The target is a ParB N-terminal domain-containing protein from Pseudomonadota.

Target sequence: MTKILTNYSILKLPVSQLRPSEKINVEAARMLAKTIAEKGKWIQPILVENRHRVIMDGHHRHFCATLLGLSFIPCVLLSYGDPNLDVTYWSDSAPVAVDQIIQAGLSGELMKLKTTRHRLQVPLPTCSVDLDDLR

Starting nanobody binder, numbered sequentially like the target: QVQLVEYGGGSVQAGGYLRLSCVASGSIYSLDLIGWYRQAPGKERELVASILSSGSPGYADSVKGRFTISRDNAKNTVYLQMNSLKPEDTAVYYCAAITESGRFIGYWGQGTQVTVSS

All structures and binding outcomes here are predictions from modeled complexes, not measurements.

What happens to binding if we go with L33Y/L52N/E100V/G102R?

Prediction: It gets weaker. These mutations span all three binding loops (CDRs), but neither the starting design nor the mutant docks convincingly, so no contacts explain the decline. The starting design remains the working design.

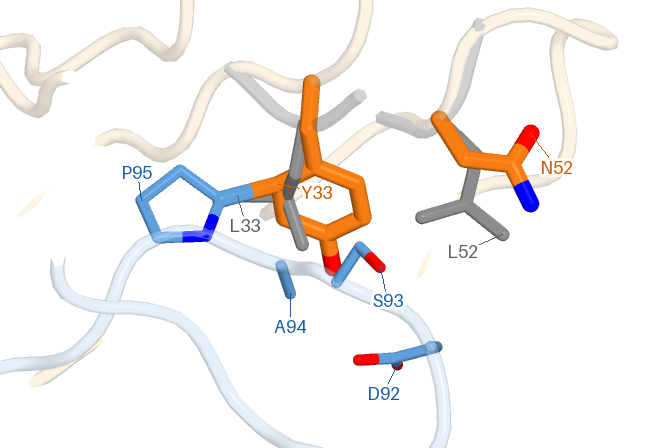
L33Y and L52N near target D92, S93, A94 and P95, with the old binder overlaid on the new pose, old side chains gray, new ones orange and target residues blue. Each close-up shows one of several predicted models, with close polar atoms joined by dashes; the discussion ignores those that don't recur across predictions.

How would you describe the impact of G58D/S101G/R103G/F104Y on binding?

Prediction: Negative, most likely. With one mutation in CDR2 and three in CDR3, the binder's placement is still uncertain, and no single change can be blamed. None is kept.

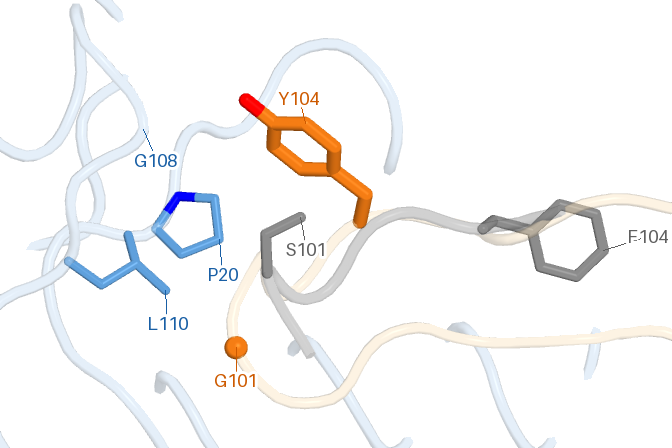
F104Y and S101G near target P20, G108 and L110, with the old binder overlaid on the new pose.

Would G58D alone leave the binder holding the target any differently?

Prediction: Yes, far more strongly. A credible pose emerges, in which the CDR2 aspartate lies against target R30 and K34 and forms a salt bridge with K34. Glycine has no side chain to offer these basic helix residues, so the added negative charge probably anchors the loop. The previous mutant's other changes evidently masked this benefit. G58D enters the working design.

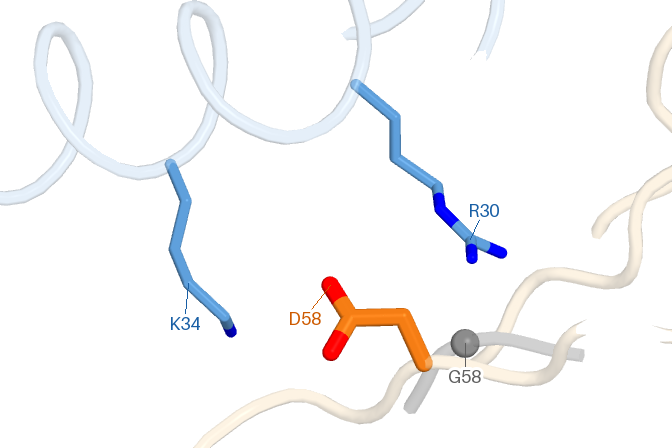
G58D beside target R30 and K34.

Is E100Q/S101P/F104Y expected to increase affinity?

Prediction: Yes, an increase is expected. In CDR3, binder E100 only grazes target L110, whereas Q100 rests against target I24 and V26 and hydrogen-bonds to the I24 backbone. Binder P101 turns serine's light touch on target P20 and L110 into nonpolar packing. Binder Y104 keeps phenylalanine's contact with target T66 and adds a hydrogen bond to its backbone. Any of these could contribute, and all three are carried forward.

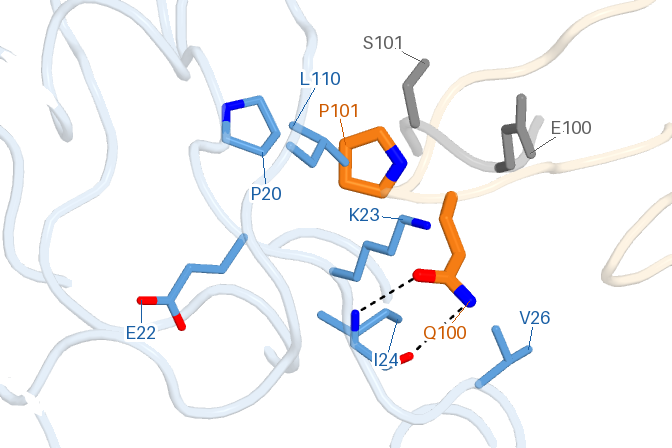
S101P and E100Q with target P20, E22, K23, I24, V26 and L110.

Would you keep the S50Q/I51T/Y59W mutant or drop it?

Prediction: Drop it; binding suffers badly. In the working design's CDR2, S50 hydrogen-bonds to target R30, I51 brushes that arginine, and the Y59 backbone bonds to target K34. The mutant has no reliable pose. Larger side chains at 50 and 59 may crowd this polar patch, though I51T could also be responsible.

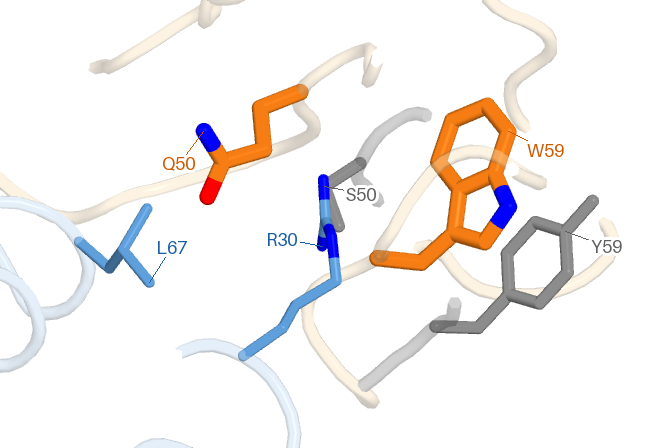
S50Q and Y59W with target R30 and L67.

Is Y29S/L52I/T99R/P101G beneficial, detrimental or neutral for binding?

Prediction: Strongly detrimental. Binder position 29 makes no lasting contact either way, and I52 retains leucine's contacts with target E27 and R30 while adding V26. The losses are in CDR3: R99 gives up threonine's slight contact with target F63, G101 only skims target G108 and L110, and binder G102 and Y104 lose their hydrogen bonds to target T66. Replacing rigid proline with glycine may loosen the loop, but that change is not isolated. The mutant is discarded.

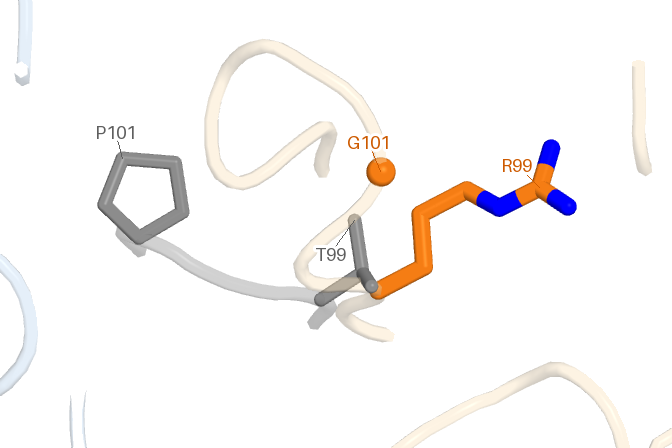
P101G and T99R, with the old binder overlaid on the new pose and no target residue close enough to draw.

What becomes of binding with D58W/Y104N?

Prediction: It gets much weaker. Tryptophan cannot replace binder D58's salt bridge to target K34, and asparagine lacks the ring that binder Y104 lays against target T66. Either loss might explain why the model no longer settles on a pose. Both original residues stay.

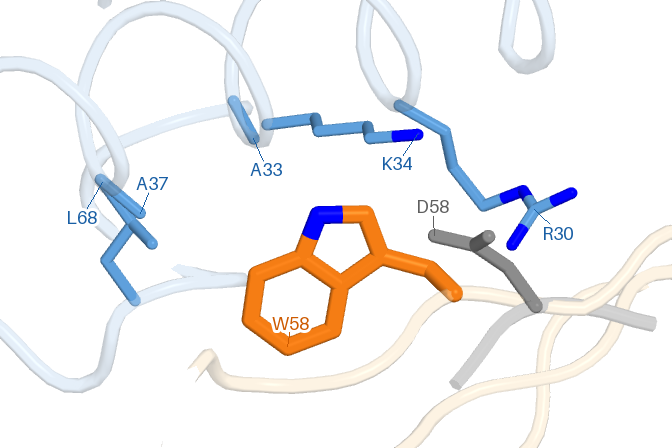
D58W with target R30, A33, K34, A37 and L68.

How would you describe the effect of P57T/R103G/I105V/G106A on binding?

Prediction: Positive, most likely. The mutated residues themselves touch little. In CDR2, position 57 still grazes target R30. In CDR3, G103 skims target P20, H62 and G108 where arginine skimmed L18 and P20, position 105 has no stable contact, and A106 just reaches target T66.

The interface shifts around them, however. Binder S56 gains a hydrogen bond to target E27, binder L52 reaches target V26, and binder Q100 trades V26 for K23, while binder L33 and P101 lose packing against target F63 and P20, respectively. The benefit may come from reseating the loops. All four mutations join the working design.

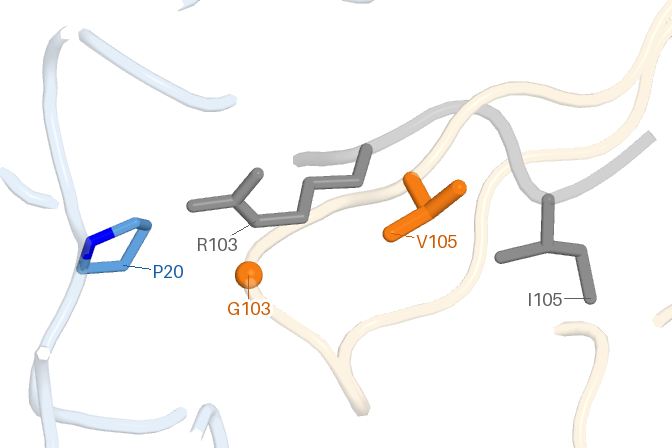
R103G and I105V with target P20, the old binder overlaid on the new pose.

Would Y104G change how tightly the binder holds the target?

Prediction: Yes, it binds more weakly. In the working design, Y104 now nestles among target P20, I24, H59, H62, F63 and L110 and hydrogen-bonds to the E22 backbone. Glycine offers only a backbone bond to target T66. Binder G102 also loses its backbone bond to target G108, though binder Q100 regains target V26. A large ring with a polar tip appears to suit this pocket, so tyrosine stays.

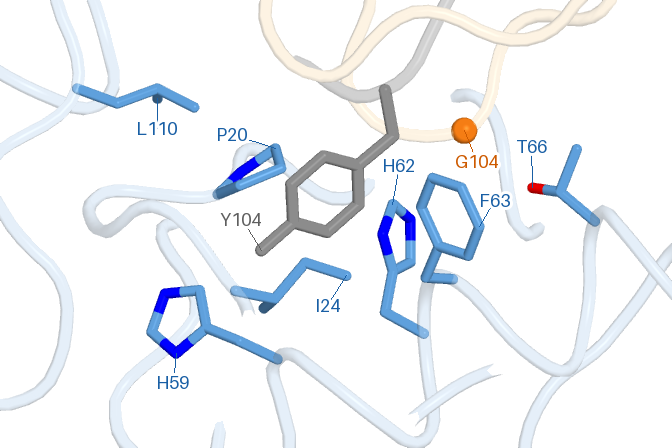
Y104G with target P20, I24, H59, H62, F63, T66 and L110.

Is D32N expected to raise affinity?

Prediction: No; a large decrease is expected. Binder D32, in CDR1, sits against target V26, and the similarly sized but uncharged asparagine leaves no dependable pose. That one contact does not explain the loss; the carboxylate might help shape the binder's loops. D32 is retained.

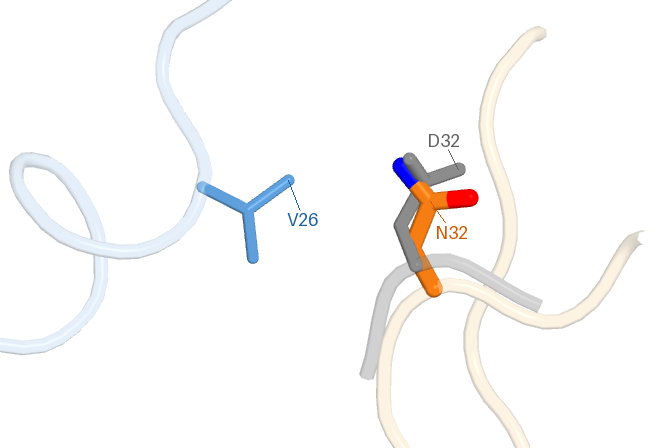
D32N beside target V26.

Would you keep G103W or drop it?

Prediction: Drop it; binding suffers greatly. Despite its bulk, tryptophan only brushes target P20 and H62, as glycine already does. Meanwhile, binder G102 loses its backbone bond to target G108, and binder Y104 loses contact with target L110. Glycine probably allows a close fit of CDR3 that the large ring disturbs.

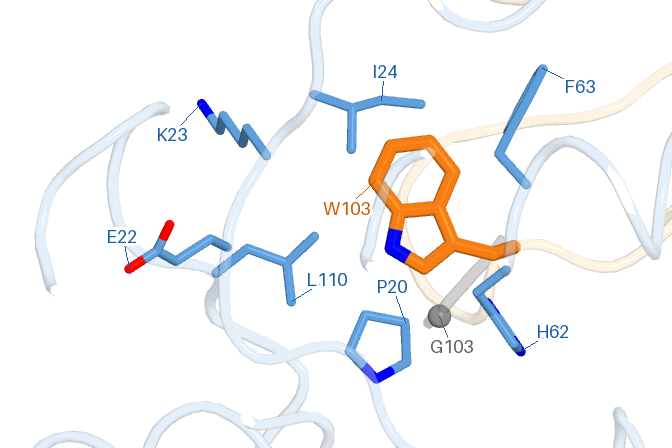
G103W with target P20, E22, K23, I24, H62, F63 and L110, the old binder overlaid on the new pose.

Which label fits the effect of Y29S/L33F on binding: beneficial, detrimental or neutral?

Prediction: Beneficial. In CDR1, position 29 again has no lasting contact, while F33 keeps leucine's contact with target L67 and exchanges V26 for R30. An aromatic ring can suit both a leucine and the flat face of an arginine, making L33F the likelier contributor, although it is not tested alone. The gain comes despite binder L47 leaving target L67, binder S50 losing its backbone bond to target R30, and binder E44 approaching the like-charged target D132. Both mutations are kept.

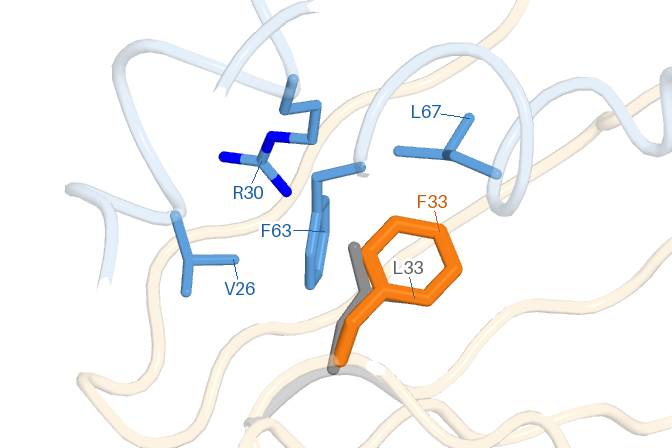
L33F with target V26, R30, F63 and L67.

What happens to binding with L52I/G103R?

Prediction: It weakens. Binder I52 touches the same target residues as leucine: V26, E27 and R30. Binder R103 lies against target R19 and P20 and bonds to the S16 backbone, but brings its positive charge close to that of R19. Although binder F33 gains target F63, binder Y104 loses target H59 and L110. As with tryptophan, a large residue at 103 seems to unsettle the neighboring tyrosine, though L52I may contribute. Neither is adopted.

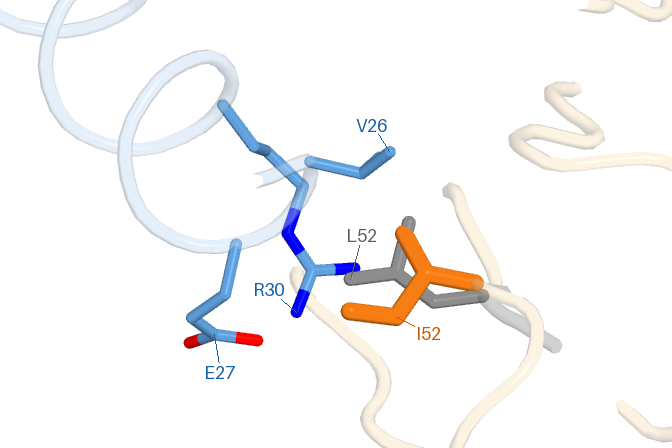
L52I with target V26, E27 and R30.

How would you describe the impact of S56D/D58W/Y104L on binding?

Prediction: Very negative, most likely. Binder S56 hydrogen-bonds to target E27 and R30, and an aspartate there could repel E27. The other mutations remove the salt bridge to target K34 and the tyrosine that fills the pocket. With no trustworthy pose, these effects cannot be separated, and the working design stands.

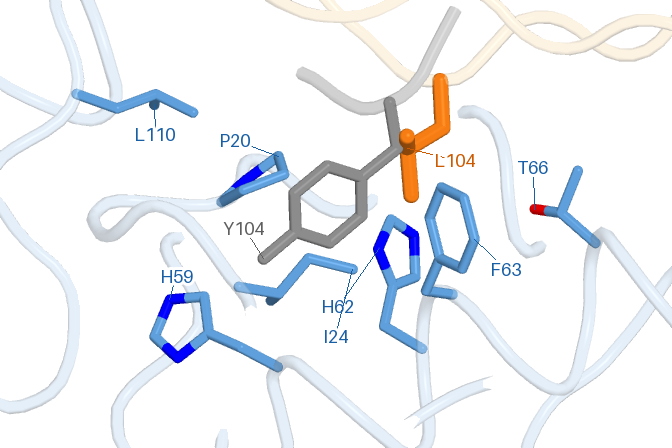
Y104L with target P20, I24, H59, H62, F63, T66 and L110.

Would S54A/S56N/D58Y/Y104R bind any differently from the working design?

Prediction: Yes, far more weakly. Binder S54 has no persistent contact to lose, but the other mutations replace the hydrogen-bonding serine, remove the charge facing target K34, and put a positive charge where tyrosine meets a largely nonpolar pocket. Any of these might account for the failure to dock convincingly. The mutant is dropped.

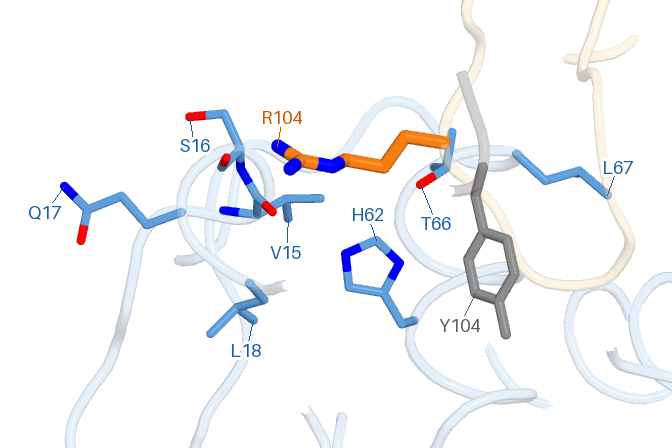
Y104R with target V15, S16, Q17, L18, H62, T66 and L67, the mutant overlaid on the earlier design's pose.

The best design overall is the working design reached with Y29S/L33F. It has a confidently modeled interface and is predicted to bind far better than the start.

Final sequence: QVQLVEYGGGSVQAGGYLRLSCVASGSISSLDFIGWYRQAPGKERELVASILSSGSTDYADSVKGRFTISRDNAKNTVYLQMNSLKPEDTAVYYCAAITQPGGYVAYWGQGTQVTVSS

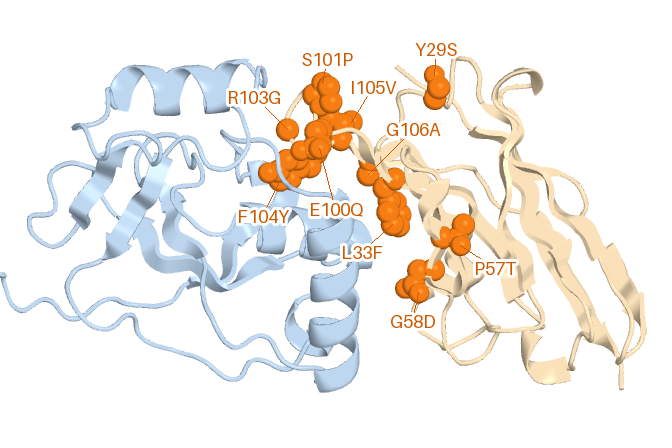
The final complex, with the target pale blue, the binder pale orange and side chains that differ from the start as orange spheres.

The predictions favor a binder that engages two patches. On the target helix bearing E27, R30 and K34, they favor an acidic residue at binder 58, the clearest single gain, alongside small hydrogen-bonding serines at 50 and 56, leucine at 52 and phenylalanine at 33. In the pocket lined by target P20, I24, H59, H62, F63 and L110, they favor tyrosine at binder 104, with glycine at 103 and a G102 backbone able to reach target G108. Binder Q100 adds a bond to the target I24 backbone, and binder I98 covers target F63, T66 and L67.

The predictions argue against neutralizing binder D32, adding bulk at 103 or stripping the ring from 104. Aromatic replacements for binder D58 also fare poorly, though they are tried only alongside other mutations.